# Tuning a helical minibinder against a bacterial methyltransferase domain

The target is a bacterial methyltransferase domain-containing protein: MKEFWDRRYKEPDFAYGTRPNEFFQENLDKLPVGKILLPAEGEGRNAVYAARKGWDVTAFDFSIQAMLKTFQLAERYDVSLQYTVQDVANFSAKGFEYDAVGLFYAHFPLEVRPAFYQKITQSLKKSGCVLLEAFHKNQKYYTSGGPKDETLLFSVEELRKEFVGLNILTLQDKIIELDEGPYHQGKAHVVRMIATKP

The starting design is an 82-residue minibinder: MTPRERHLARSRAIAAGLSDEEFERFLESMYEALERHKVEIKRLGREGGSEELEAVWRRIRDVAHAYLQLKRDLAERIRRSQ

The two are predicted to dock like this:
Amino acid sequence: MKEFWDRRYKEPDFAYGTRPNEFFQENLDKLPVGKILLPAEGEGRNAVYAARKGWDVTAFDFSIQAMLKTFQLAERYDVSLQYTVQDVANFSAKGFEYDAVGLFYAHFPLEVRPAFYQKITQSLKKSGCVLLEAFHKNQKYYTSGGPKDETLLFSVEELRKEFVGLNILTLQDKIIELDEGPYHQGKAHVVRMIATKP
Amino acid sequence: MTPRERHLARSRAIAAGLSDEEFERFLESMYEALERHKVEIKRLGREGGSEELEAVWRRIRDVAHAYLQLKRDLAERIRRSQ
């Protein structure tokens, strides 16, 4: 898995494009600027966008190549951000640190996902926001991206349970048209969530 | 002069004396150093030394910055020789 992502991010072109995810952009723009965490950020398209909008950005991924591509993109836009290379299992943060967390196509194994989401919830400030978009379990029937392993995919029911401690404002699955680089193109089945910490 | 600026300046001084082929090998060694630091990060994460962990991350960022700048330097040097 790590070697797969290192190979994909080693390609000279950005695998997922350089523009922010559309759902991320629409909803981030509605939030007052603050401190944002972006786990499994990859090539930095969302992190650099948030930095351009004045956010204090912390991002991470387990790929050195992803970090290097993020720094290339950040330099292009003359912004700075914190990007670390670490495994999601080793993630730690102080409580009540972030105004927002963005989880965009962050597909983790089920054995680490519940503990990680608990850490995310604890790291949010009161009224802090989670923005999420990822592939639905039915995405395995599409060719527009994502893992075929259903245990790495999502359902509305799973997300409702995993984020039960948050106030869920939006949680739905839908079919959309992706246009986010060569590996995220075409008809896709996604889940989307907006939630706040009481 | 910041630690980042000092590291870049030292790296550029080393690269200035290298052939294109040697410069490419130097860049590869810098990339390998980034990978080796991941072992240190994993160890420090288990031991809970947050100040030491931040220092390692600052070093990684400085090396990554220098690596990207030197990649650009070599590409420009090759282009000028054509």

The site centers on a target helix carrying I64, Q65, M67, L68, F71, Q72 and E75. Beside it lies a strand with T84 and V85, which leads into a loop containing Q86 through K94. The binder meets the site with its second helix, including Y31, L34 and K38, and its third, from W57 to R72.

All structures and outcomes here come from computation, and none has been checked by experiment. Each variant is compared with its parent, the best design so far.

1. A64L, in the binder's third helix, is predicted to bind worse. The parent's alanine rests against target F71, whereas the leucine variant has no reliable placement on the target. The likely reason is that a methyl group fits beside this aromatic ring and a larger side chain crowds it. A64 stays.

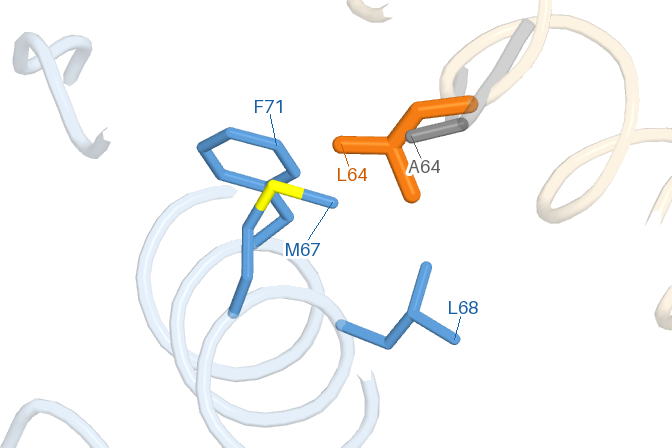
A64L overlaid on the parent's pose near target M67, L68 and F71, with the old side chain in gray, the new in orange and target residues in blue. In every panel, a dashed line is a polar contact in that particular model; the text goes by what most predictions agree on, which may be fewer bonds.

2. I60W, one turn earlier on the same helix, underperforms in silico. Isoleucine sits against target M67, and with tryptophan the modelled complex becomes uncertain. A rigid double ring is probably too bulky for this space, so the parent is unchanged.

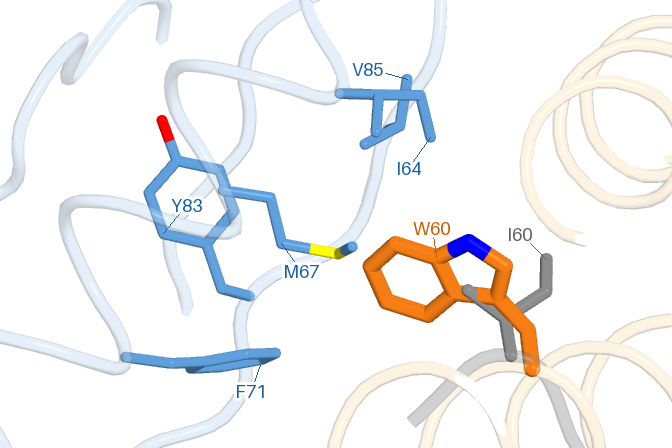
I60W overlaid on the parent's pose, with target I64, M67, F71, Y83 and V85.

3. Y67L scores below the parent. This third-helix tyrosine lies against target L68, and the variant lacks a convincing docked position. Leucine is also hydrophobic, which suggests that the ring's reach or flat face matters. Y67 is retained.

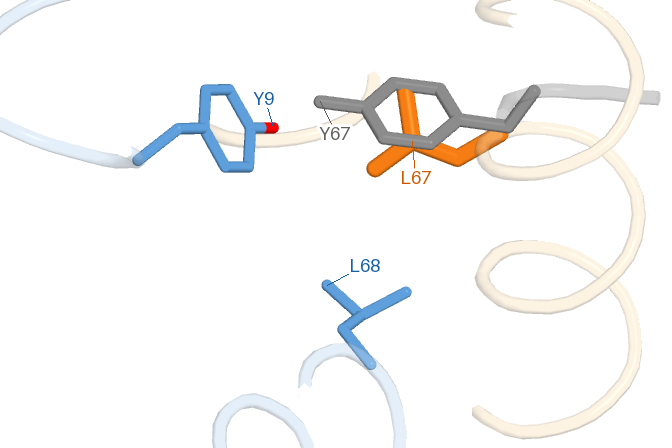
Y67L with target Y9 and L68.

4. K42N, in the second helix, is predicted to bind far better. Lysine only grazes target N90, while asparagine hydrogen bonds to both N90 and the backbone of target D87. Its short amide seems well matched to the polar groups of this loop. Binder L34 also picks up a contact with target L68, and the variant becomes the parent.

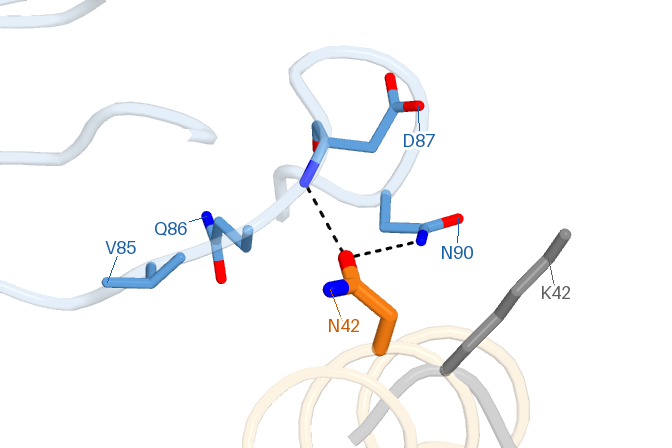
K42N with target V85, Q86, D87 and N90.

5. I60V outperforms the parent in silico. Valine keeps the contact with target M67 using one carbon fewer. Elsewhere, binder I41 gains a contact with target Q86, and binder L34 loses its contact with target L68. Together with the tryptophan result, this suggests that less bulk lets the helices settle more comfortably. V60 is carried forward.

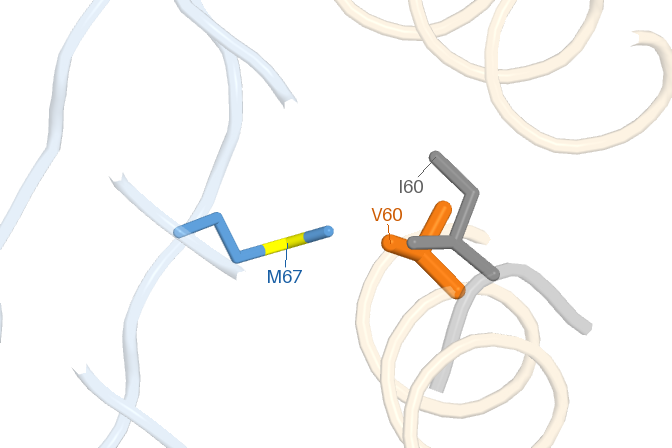
I60V beside target M67.

6. E28D scores about level with the parent. Neither acid makes a lasting target contact from this second-helix position, so shortening the side chain while keeping its charge plausibly matters little. The contact between binder I41 and target Q86 drops out at no evident cost. E28 stays.

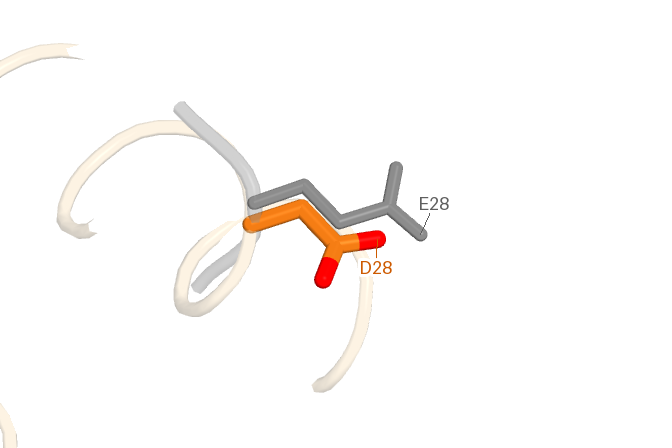
E28D, with no target residue near enough to draw.

7. W57K gives a better predicted binder. Tryptophan, on the third helix, both touches and hydrogen bonds to T84 on the target strand, and lysine keeps only the packing. Meanwhile, binder N42 gains packing against target D87, and binder R61 against target F71 and Q82. A slimmer, flexible side chain may let the rest of the interface close up. K57 joins the parent.

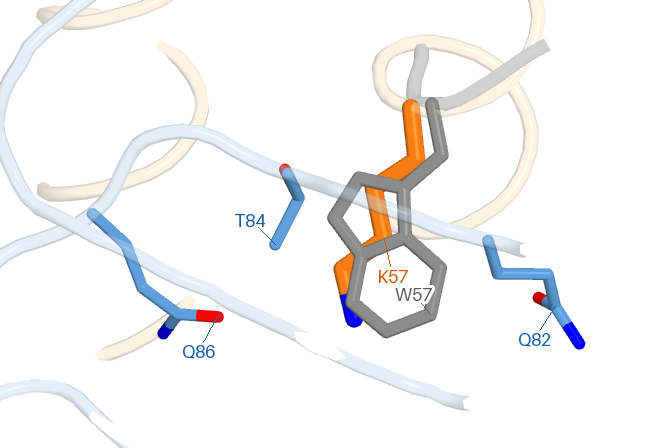
W57K with target Q82, T84 and Q86.

8. K38I and K57L together score far below the parent. Isoleucine preserves K38's packing against target I64 and V85 but cannot make its hydrogen bond to the backbone of target F62. L57 hardly reaches target T84. Binder N42 trades its contacts with target D87 for a backbone hydrogen bond to V85, and binder L34 leaves target I64. The lost hydrogen bonds may explain the drop, although the two mutations cannot be judged separately. Neither is kept.

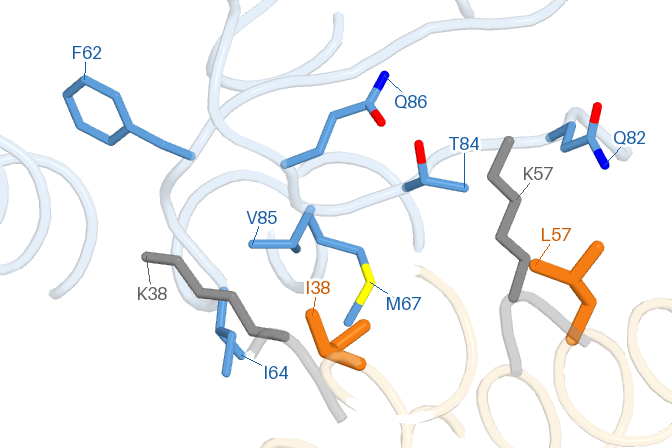
K38I and K57L among target residues including F62, I64, T84 and V85.

9. Y67R is predicted to bind far worse. With the ring against target L68 gone, the binder no longer docks in a well-defined way. A charged arginine is presumably a poor partner for that nonpolar side chain, and as with Y67L, the aromatic surface is missing. The tyrosine remains.

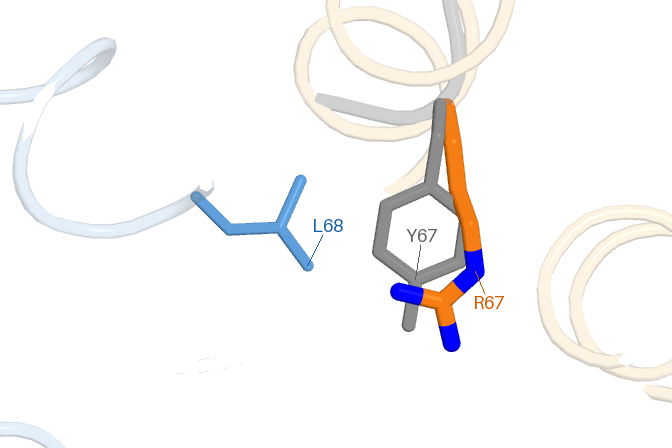
Y67R overlaid on the parent's pose beside target L68.

10. Y31V, in the second helix, underperforms in silico. Tyrosine spans target I64, Q65 and L68 and hydrogen bonds to Q65, while valine only skims them, apparently too short to cover the patch. Binder R61 and L68 also lose packing. New contacts, including a salt bridge from binder E35 to target K2, do not compensate, and Y31 stays.

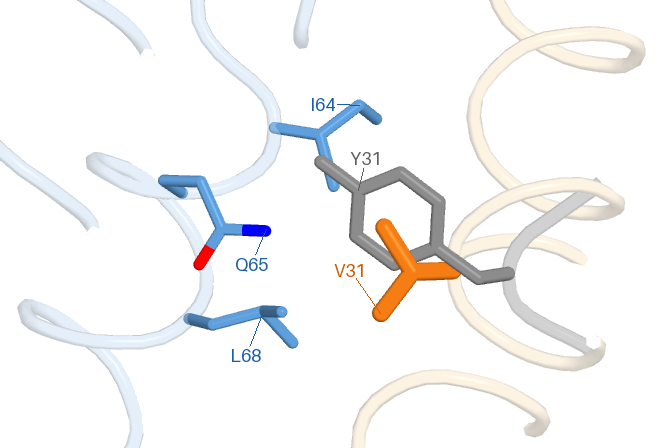
Y31V with target I64, Q65 and L68.

11. Y31N with A64Y makes a far poorer predicted binder. The pair removes the ring covering target I64, Q65 and L68 and adds one where alanine meets target F71. No dependable complex emerges. The earlier variants at these positions suggest that both mutations could hurt, but their shares are unknown. Both are discarded.

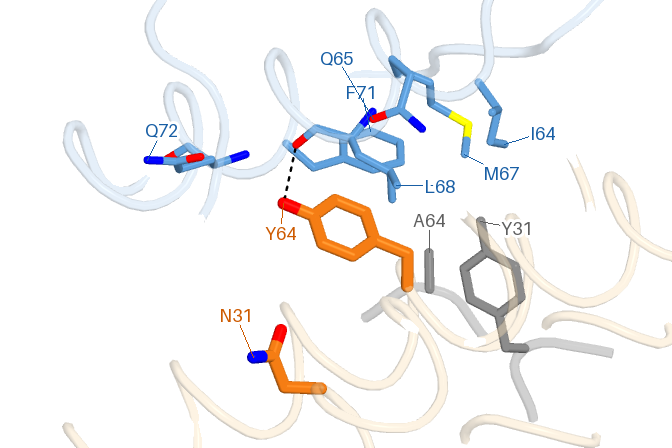
Y31N and A64Y with target I64, Q65, M67, L68, F71 and Q72.

12. G45S, late in the second helix, leaves predicted binding about the same. Glycine brushes target N90 and S92, and serine makes fuller contact with N90. However, binder N42 loses packing against target D87 and N90, as does binder K57 against target T84. The gain and losses may cancel out, and the parent keeps G45.

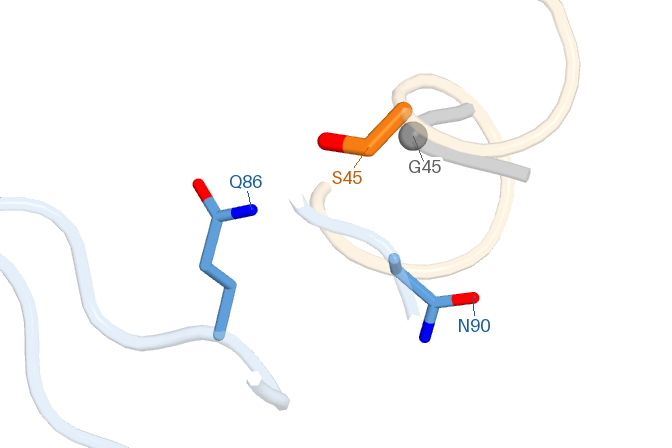
G45S with target Q86 and N90.

13. N42K combined with G49L scores far below the parent. The first mutation removes the amide that bonds to target D87 and N90, and the second replaces a loop glycine lying at the edge of target S92. The variant's placement is uncertain. Variant 4 makes the loss of asparagine a likely contributor, while leucine's own effect is unresolved. The parent stands.

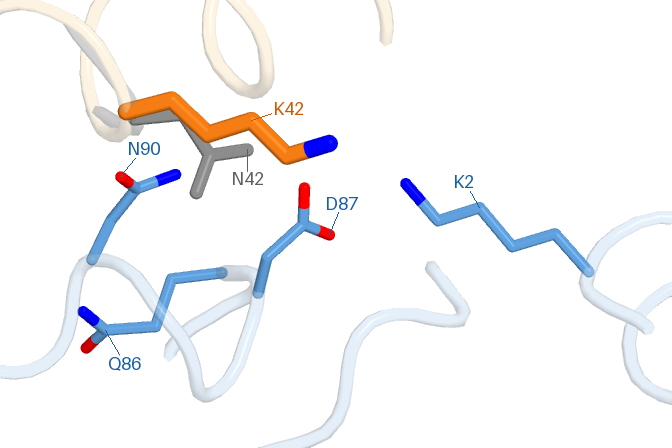
N42K overlaid on the parent's pose, with target K2, Q86, D87 and N90.

14. G49P is predicted to bind better. Where glycine has only a faint contact with target S92, proline nestles against S92, A93 and K94. Its ring adds nonpolar surface and may also stiffen the loop joining the binder's second and third helices. A salt bridge from binder E35 to target K2 appears too. P49 is adopted.

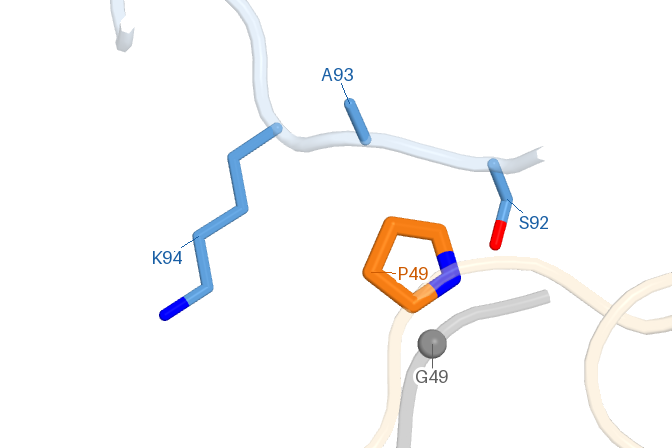
G49P with target S92, A93 and K94.

15. R61A and R72K, both in the third helix, together outperform the parent in silico. A61 still touches target F71 but gives up Q82, and K72 preserves the salt bridge to target E75. Target M67 now meets binder A64 instead of V60. Less bulk near F71 may let the helix sit more snugly, though neither mutation can be credited alone. Both are kept.

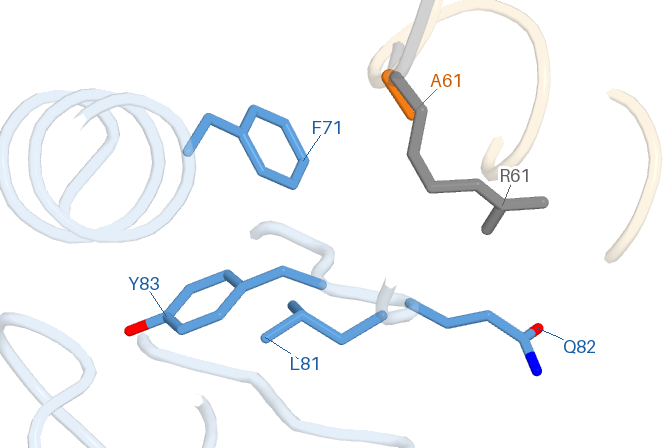
R61A with target F71, L81, Q82 and Y83.

The best design is variant 15, which carries K42N, G49P, W57K, I60V, R61A and R72K. It has a confidently modelled interface and is predicted to bind far better than the start.

Its sequence is: MTPRERHLARSRAIAAGLSDEEFERFLESMYEALERHKVEINRLGREGPSEELEAVKRRVADVAHAYLQLKKDLAERIRRSQ

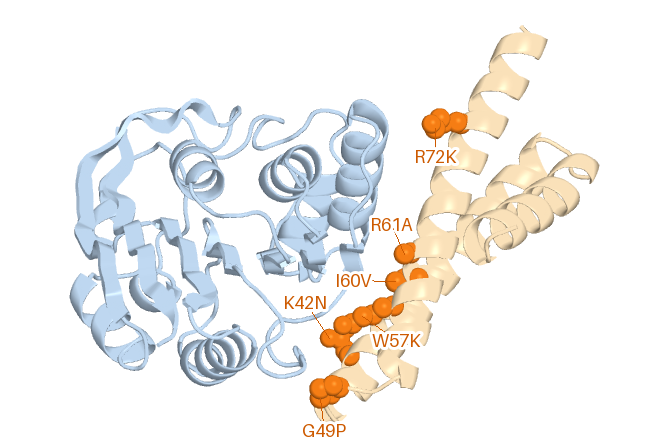
The final complex, with the target in pale blue, the binder in pale orange and side chains that differ from the start as orange spheres.

Against the target helix, the predictions favor aromatic rings at binder positions 31 and 67, covering the patch around target I64 and L68, with Y31 also hydrogen bonding to target Q65. Binder L34 and L68 extend that hydrophobic contact, and a positive charge at 72 pairs with target E75. Near target M67 and F71, small side chains fare best: valine at 60, alanine at 64 and possibly alanine at 61.

Along the target's strand and loops, the predictions favor a hydrogen-bonding asparagine at binder position 42, proline at 49 and lysine at 57. Binder K38, which reaches the backbone of target F62, also looks worth keeping. The changes they discourage are adding bulk at 60 or 64, exchanging either tyrosine for a smaller or charged residue, and giving up the hydrogen bonds to the target's backbone.